# Changes to a nanobody against a DUF1499 protein

The target was a DUF1499 domain-containing protein from Rhodohalobacter.

Target sequence: MALIFPLQGSRPSNFTSDADHHKQIEPCPDSPNCTLVSKTYSQETETLFPAVSDVLKNLDPYQLSLISDEHRIEAVFKIPLFGFKDDVHILVETKPSGSILHIRSASRVGHSDLGVNRRRVKQILDKIEATLNHSN

Starting nanobody (VHH), numbered sequentially along the chain: QVQLVESGGGLVQAGGSLRLSCAASRSLTSNVGWGWYRQAPGKQRELVADISSDGRINYADSVKGRFTIARDNAKNTAYLQMNSLKPEDTAVYYCNAIDNGRIILILWGQGTQVTVSS

A model of the two together, with the target as the first chain:
Amino acid sequence: MALIFPLQGSRPSNFTSDADHHKQIEPCPDSPNCTLVSKTYSQETETLFPAVSDVLKNLDPYQLSLISDEHRIEAVFKIPLFGFKDDVHILVETKPSGSILHIRSASRVGHSDLGVNRRRVKQILDKIEATLNHSN
Amino acid sequence: QVQLVESGGGLVQAGGSLRLSCAASRSLTSNVGWGWYRQAPGKQRELVADISSDGRINYADSVKGRFTIARDNAKNTAYLQMNSLKPEDTAVYYCNAIDNGRIILILWGQGTQVTVSS
């Protein structure tokens, strides 16, 4: 059973030195237009990360960067109304007996996102789990 | 982040020519493929031309013989030469790049308007 950590405005669990800053996900500010979720998986990183990558590709983002060596994904989505952009940052953290998925989705401007970022994170999580169920 | 910036769009009379450029803000690898797409109001985005990383080129039937895609990988740039323009070529033109390097990048430009008047 996968567990969801209640992360609201918190940092990734592996905060480290300046040399490792590129492997961190920035916490959300106290604003409704940012969502950060962490979820534990029994699957190993080498199984989870390709599934996450495929989900992000199939969502057809405006920009996508797959940084496989770091198990990290950066994506930009364009909102149809007014061309606003939302940033998604994903990190898969390796654990001794599985992995942890971190997803941050945040709007670049404004205070209210009408729930778009929260819905996007849920959509991504649902699609990942569907993908993992079909593979095993 | 790497951005794609289109330029060269504008207003032109039927029968005229335009050359679109698309430049990446940082270096891409030799494994990059480029595409040009267009979207007219109320229509779906459609492929106009692409050039794969190995140099294979495809054109939409509606533009064959009139449009030419080219690239200059040393300048991280793709081009679309548009000749014999018709009013039905009026659309926003988008550049796409897929770089299958060590870091995989899938990039879209913001678009440039092309308007062909009768």
């Amino acid at each position: 059973m996968a567990l969801i950590f209640p992360l609201q405005g918190s940092r990734p669990s592996n905060f480290t030195s300046d040399a490792d800053h590129h492997k961190q996900i920035e916490p959300c500010p106290d604003s409704p237009n940012c969502t950060l979720v962490s979820k534990t998986y029994s699957q190993e990183t080498e199984t989870l990360f390709p599934a996450v990558s495929d989900v992000l590709k199939n969502l057809d983002p405006y920009q996508l960067s797959l940084i496989s060596d770091e198990h990290r994904i950066e994506a930009v989505f364009k909102i149809p109304l007014f061309g606003f952009k939302d940033d998604v940052h994903i990190l898969v953290e390796t654990k001794p007996s599985g992995s942890i998925l971190h997803i941050r989705s945040a709007s670049r401007v404004g205070h209210s996102d009408l729930g778009v970022n929260r819905r996007r994170v849920k959509q991504i999580l649902d699609k990942i789990e569907a993908t993992l169920n079909h593979s095993n | 982040q790497v951005q794609l910036v289109e330029s060269g769009g504008g207003l032109v009379q039927a029968g005229g020519s335009l050359r679109l450029s698309c430049a990446a803000s940082r270096s891409l690898t030799s494994n990059v493929g480029w595409g040009w797409y267009r979207q007219a109001p109320g229509k779906q985005r459609e492929l106009v031309a692409d050039i794969s990383s190995d140099g294979r080129i495809n054109y939409a039937d509606s533009v064959k013989g009139r449009f030419t895609i080219a690239r200059d990988n040393a300048k991280n740039t793709a081009y679309l030469q548009m000749n014999s323009l018709k009013p039905e070529d009026t659309a926003v033109y988008y550049c796409n790049a897929i770089d299958n390097g060590r870091i995989i990048l899938i990039l879209w430009g913001q678009g440039t308007q092309v308007t062909v008047s009768s």

Every structure and outcome described here was computed, and none was measured.

## Mutant 1: I106→Y and L107→Y

Changing I106 and L107 in the nanobody's CDR3 loop to tyrosine greatly reduced predicted binding relative to the starting design, which served as the parent. I106 had packed against target L64 and shared a backbone hydrogen bond with it, while L107 had rested on target Q63. The mutant could not be placed reliably, and neither tyrosine could be blamed separately.

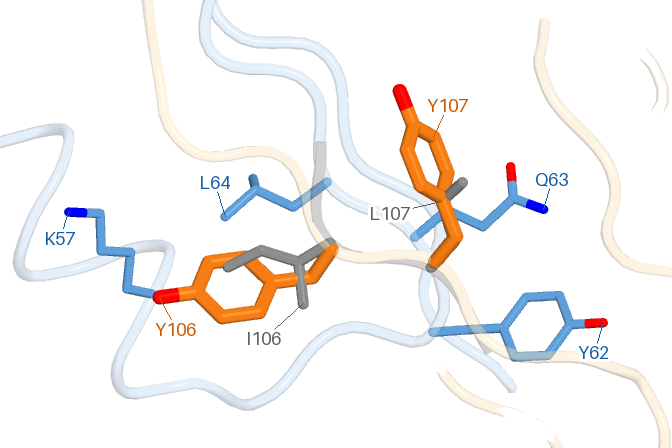
I106→Y and L107→Y are overlaid on the parent's pose near target Q63 and L64, with old side chains gray, new ones orange and target residues blue. In every panel, a dashed line is a polar contact in that particular model; only those that persist from model to model count as bonds in the text.

## Mutant 2: R102→P and L105→D

With R102→P and L105→D, both in CDR3, predicted binding was sharply reduced. The parent's R102 had formed a salt bridge with target D69, and its L105 had lain against target S65. No dependable pose emerged. Proline could not supply the positive charge and aspartate removed a nonpolar surface, so either may have contributed.

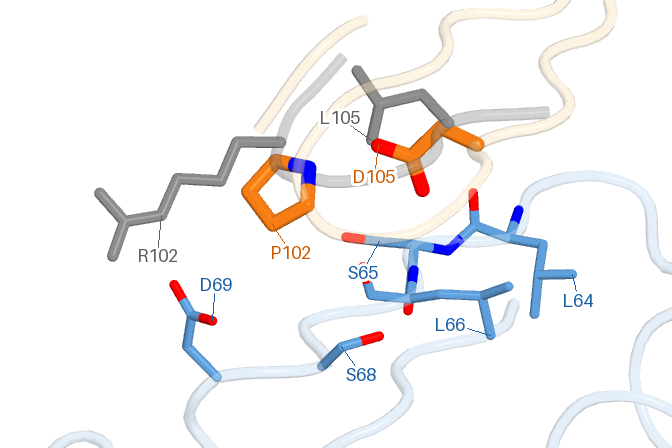
R102→P and L105→D are shown on the parent's pose with target S65 and D69.

## Mutant 3: I103→M and I106→W

The pair I103→M and I106→W strongly reduced predicted binding. The two CDR3 isoleucines had touched I67 and L64, respectively, on one target strand. Flexible methionine or bulky tryptophan may have fitted that surface poorly, but the modelled complex was too uncertain to tell.

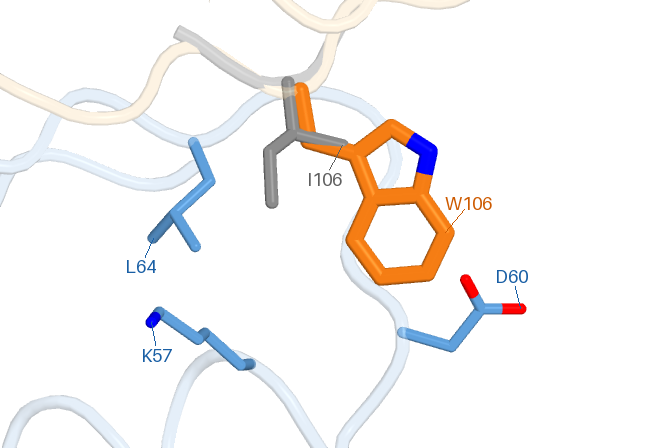
I106→W is overlaid on the parent's pose beside target K57, D60 and L64.

## Mutant 4: I103→W and L107→I

When I103→W was combined with L107→I, predicted binding was again greatly reduced. The original side chains had met target I67 and Q63, and their replacements could not be located with confidence. Tryptophan was the larger departure, although moving a branch point, as from leucine to isoleucine, could also have disturbed packing.

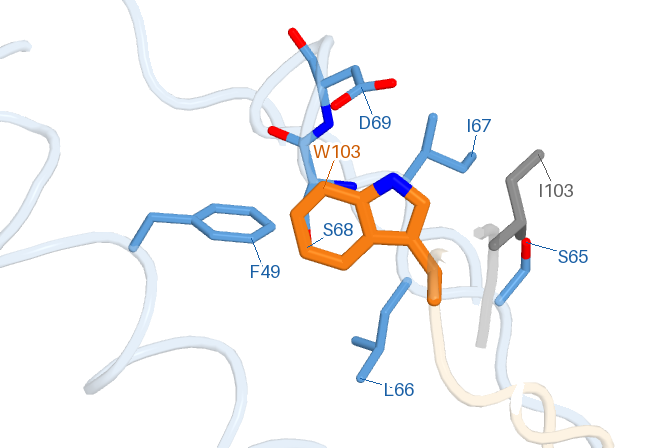
I103→W appears on the parent's pose near target F49, S65 and I67.

## Mutant 5: I104→L and L105→Y

The changes I104→L and L105→Y left predicted binding much reduced. The parent's I104 had both packed against target L66 and hydrogen-bonded to its backbone, next to the contact between L105 and target S65. Reshaping two neighbours may have upset this pairing, though there was no trustworthy pose to confirm it.

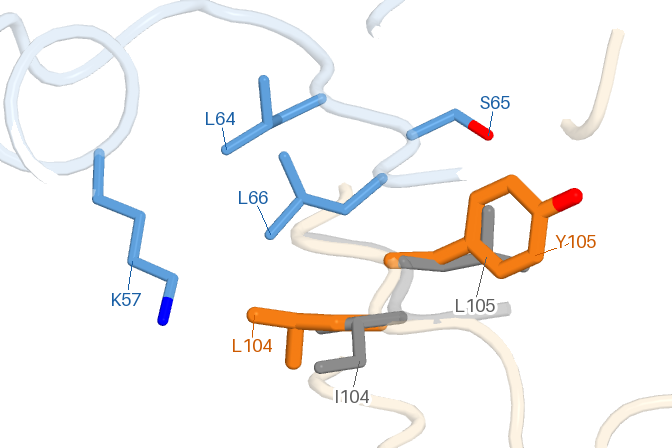
I104→L and L105→Y are laid onto the parent's pose beside target S65 and L66.

## Mutant 6: I106→F

The single change I106→F improved predicted binding. F106 kept the backbone hydrogen bond and packing with target L64, and also reached target K57 and L66. Elsewhere, the nanobody's framework residue W108 gained a hydrogen bond to target D60, while its I104 stopped packing against target L66.

The flat, nonpolar ring probably suited a patch made of the two strand leucines and the hydrocarbon part of K57 in the adjacent helix. Aromatic character alone therefore could not explain the earlier results with tyrosine and tryptophan, each of which had come with a second change. This mutant became the parent.

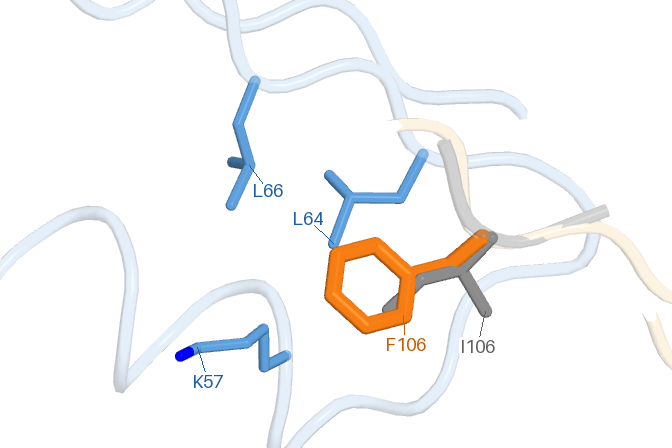
I106→F is shown with target K57, L64 and L66.

## Mutant 7: R102→I

Against the new parent, R102→I greatly reduced predicted binding. Isoleucine had no means of replacing arginine's salt bridge to target D69, and the nanobody no longer had a well-defined placement. Because this change stood alone, it suggested that a nonpolar side chain could not stand in for the charge pair.

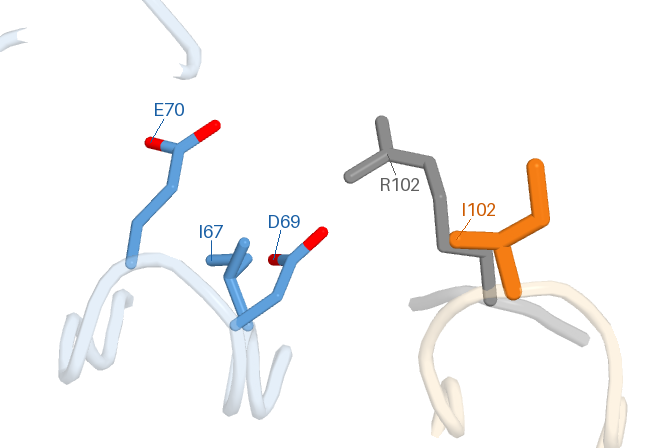
R102→I is overlaid on the parent's pose near target I67, D69 and E70.

## Mutant 8: R102→N

With R102→N, predicted binding was also heavily reduced, and the pose was uncertain. Asparagine was polar, but shorter than arginine and uncharged. Polarity alone thus seemed insufficient opposite target D69, where reach, positive charge or both probably mattered.

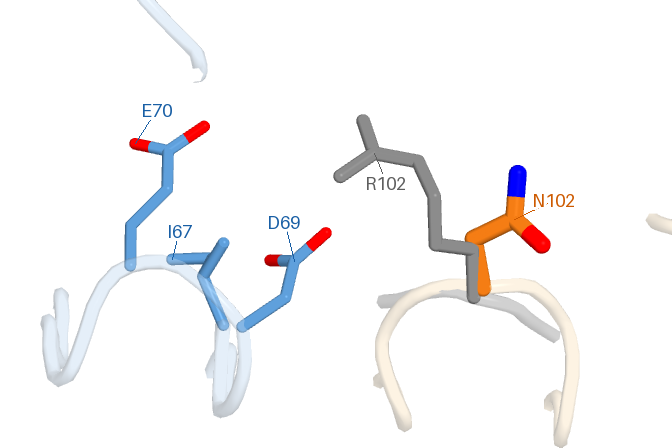
R102→N sits on the parent's pose beside target I67, D69 and E70.

## Mutant 9: R102→L and L105→Y

Together, R102→L and L105→Y produced a large reduction in predicted binding. Leucine removed the charge that had paired with target D69, and tyrosine enlarged the side chain facing target S65. No new contacts could be assigned. Losing arginine may have been enough, so the result said little about tyrosine.

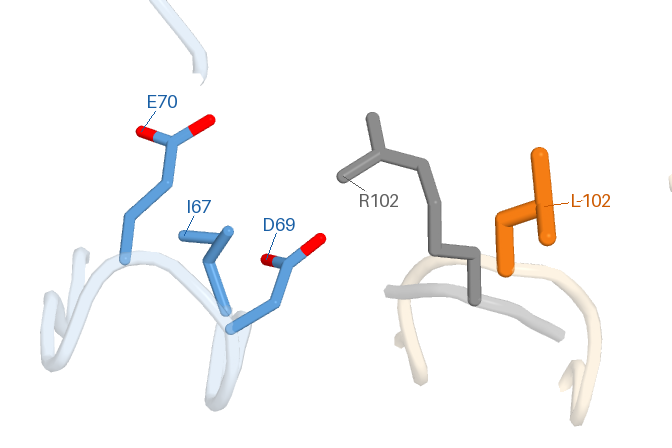
R102→L is drawn on the parent's pose with target I67, D69 and E70.

## Mutant 10: I98→Q and I104→D

With I98→Q and I104→D, both in CDR3, predicted binding was improved. Position 98 made no lasting contact with the target before or after. D104 retained the backbone hydrogen bond with target L66 and packed against it, which the parent's I104 no longer did. Nanobody W108 also gained packing against target D60.

Position 104 evidently did not require a hydrophobic side chain, perhaps because its backbone did much of the work. The contacts did not reveal which change brought the gain. Both were carried forward with F106 as the new parent.

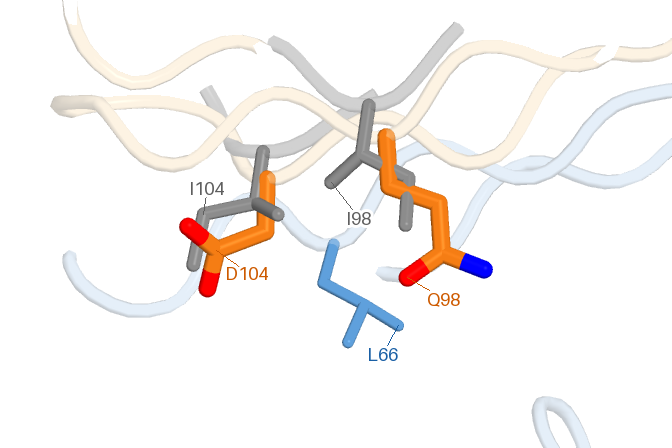
I104→D and I98→Q are shown with target L66.

## Mutant 11: L105→F

On its own, L105→F strongly reduced predicted binding. Leucine had lain against the small target residue S65, whereas the phenylalanine mutant gave no reliable complex. The ring that had helped at 106 may have been too bulky here. Because side chains alternate sides along an extended strand, these neighbours probably faced different surroundings.

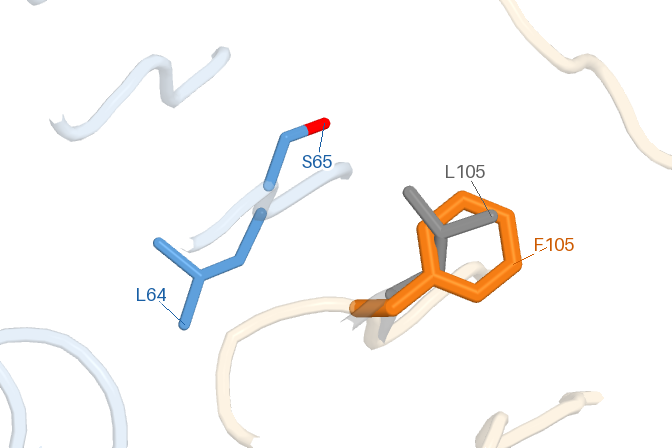
L105→F is overlaid on the parent's pose near target L64 and S65.

## Mutant 12: D104→R and F106→I

Combining D104→R with F106→I reduced predicted binding by a wide margin and left the pose unresolved. The first change reversed the charge beside target L66, and the second removed the ring spanning target K57, L64 and L66. Returning to isoleucine probably cost some packing, but arginine's share could not be separated.

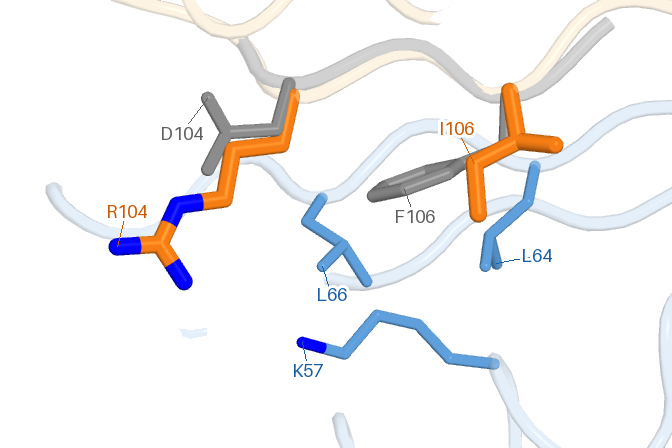
D104→R and F106→I appear on the parent's pose with target K57, L64 and L66.

## Mutant 13: R102→N

R102→N, now made in the parent carrying Q98 and D104, once more greatly reduced predicted binding. The partner for target D69 was gone, and no convincing placement remained. The changes at 98 and 104 had apparently not made the salt bridge dispensable.

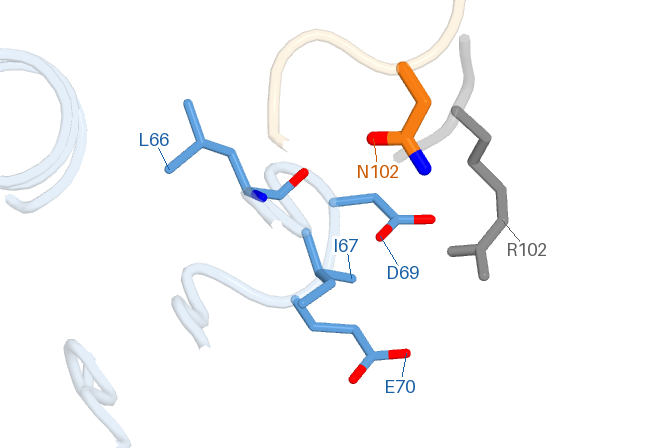
R102→N is laid onto the parent's pose near target L66, I67, D69 and E70.

## Mutant 14: I103→D and L105→Y

After I103→D and L105→Y, predicted binding was sharply reduced. In this parent, I103 had touched target S65 and I67, with L105 also against S65. The mutant's contacts were undetermined. A charge beside nonpolar I67 may have been costly, and tyrosine may have shared phenylalanine's difficulty at 105.

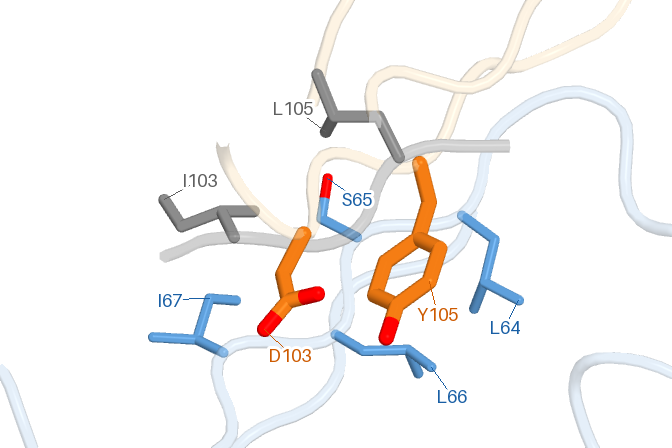
I103→D and L105→Y are drawn on the parent's pose with target S65 and I67.

## Mutant 15: L105→T and F106→L

The pair L105→T and F106→L greatly reduced predicted binding. T105 only grazed target L64 and S65, where leucine had packed against S65. L106 kept the backbone hydrogen bond with target L64 but lost the ring's packing against K57, L64 and L66. Nanobody W108 gained a hydrogen bond involving the backbone with target Y62, yet lost its hydrogen bond and packing with target D60. Backbone pairing seemed unable to compensate for thinner side-chain contact.

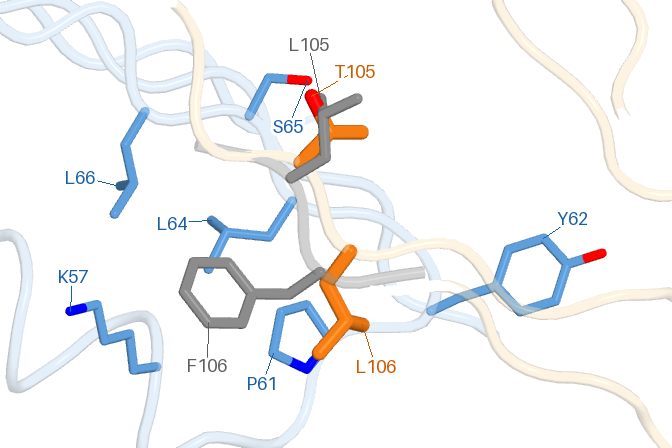
L105→T and F106→L are shown with target K57, L64, S65 and L66.

## Mutant 16: R102→S and F106→W

With R102→S and F106→W, predicted binding was much reduced, and no pose could be trusted. Serine could not form the salt bridge to target D69, which may alone have explained the loss. Whether tryptophan could cover target K57, L64 and L66 as phenylalanine had done remained open.

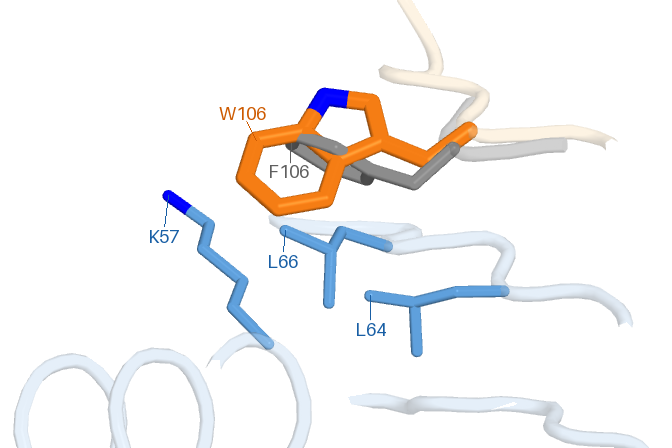
F106→W is shown beside target K57, L64 and L66.

## Mutant 17: D104→L and L105→F

D104→L together with L105→F strongly reduced predicted binding. The parent's residues had contacted target L66 and S65, respectively, while the mutant could not be positioned with any certainty. L105→F had already been damaging alone, and a nonpolar residue beside target L66 did not rescue it.

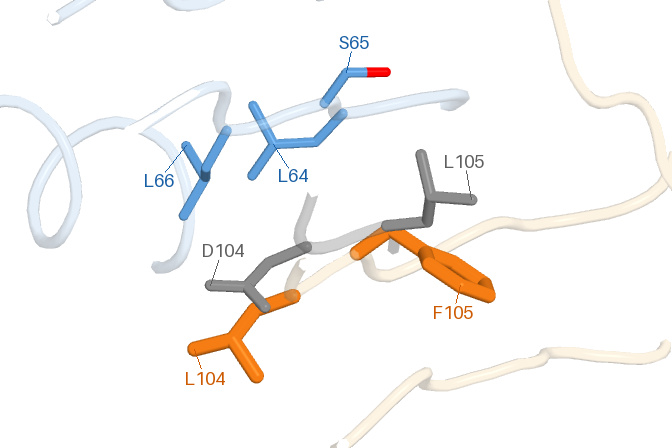
D104→L and L105→F are overlaid on the parent's pose near target S65 and L66.

## Mutant 18: F106→G

The change F106→G caused a large reduction in predicted binding, with no dependable complex. Glycine offered no side chain to cover target K57, L64 and L66. Its flexibility may also have loosened the backbone pairing with L64.

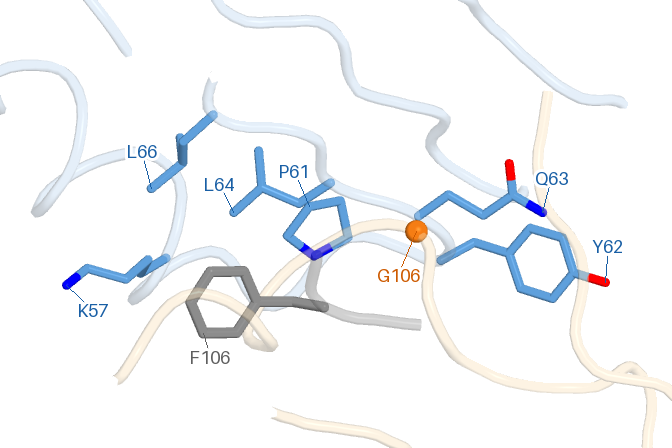
F106→G appears on the parent's pose with target K57, L64 and L66.

## The final design

Mutant 10, carrying I98→Q, I104→D and I106→F, was the best design overall. Its predicted binding was greatly improved over the start, and its interface was modelled with confidence.

Final sequence: QVQLVESGGGLVQAGGSLRLSCAASRSLTSNVGWGWYRQAPGKQRELVADISSDGRINYADSVKGRFTIARDNAKNTAYLQMNSLKPEDTAVYYCNAQDNGRIDLFLWGQGTQVTVSS

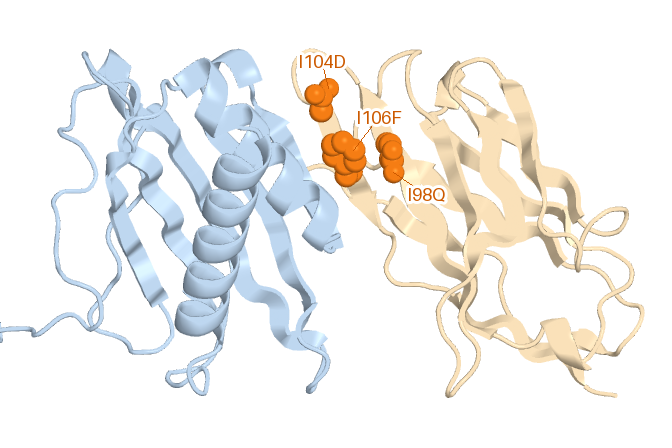
The whole final complex is shown with the target pale blue, the nanobody pale orange and the side chains that differ from the start as orange spheres.

## What this target wanted from a binder

The predictions favored an extended segment running along the target's strand, with backbone hydrogen bonds from nanobody D104, F106 and W108 to target L66, L64 and Y62, respectively. In the framework, W108 also engaged target D60, V2 hydrogen-bonded to target Q63, and Q110 lay against target Y62. The starting salt bridge between nanobody R45 and target D60 was absent from the final interface.

Among the nanobody's side chains, the clearest preferences were a long, positive arginine at 102 for target D69, a medium-sized aliphatic leucine at 105 against target S65, and a phenylalanine ring at 106 across target K57, L64 and L66. Aliphatic I103 and L107 were retained against target I67 and Q63, although neither was changed alone. Position 104 accepted aspartate, at least alongside Q98.

The predictions argued most directly against replacing R102 with a neutral residue, enlarging 105 to an aromatic ring, or stripping the ring from 106.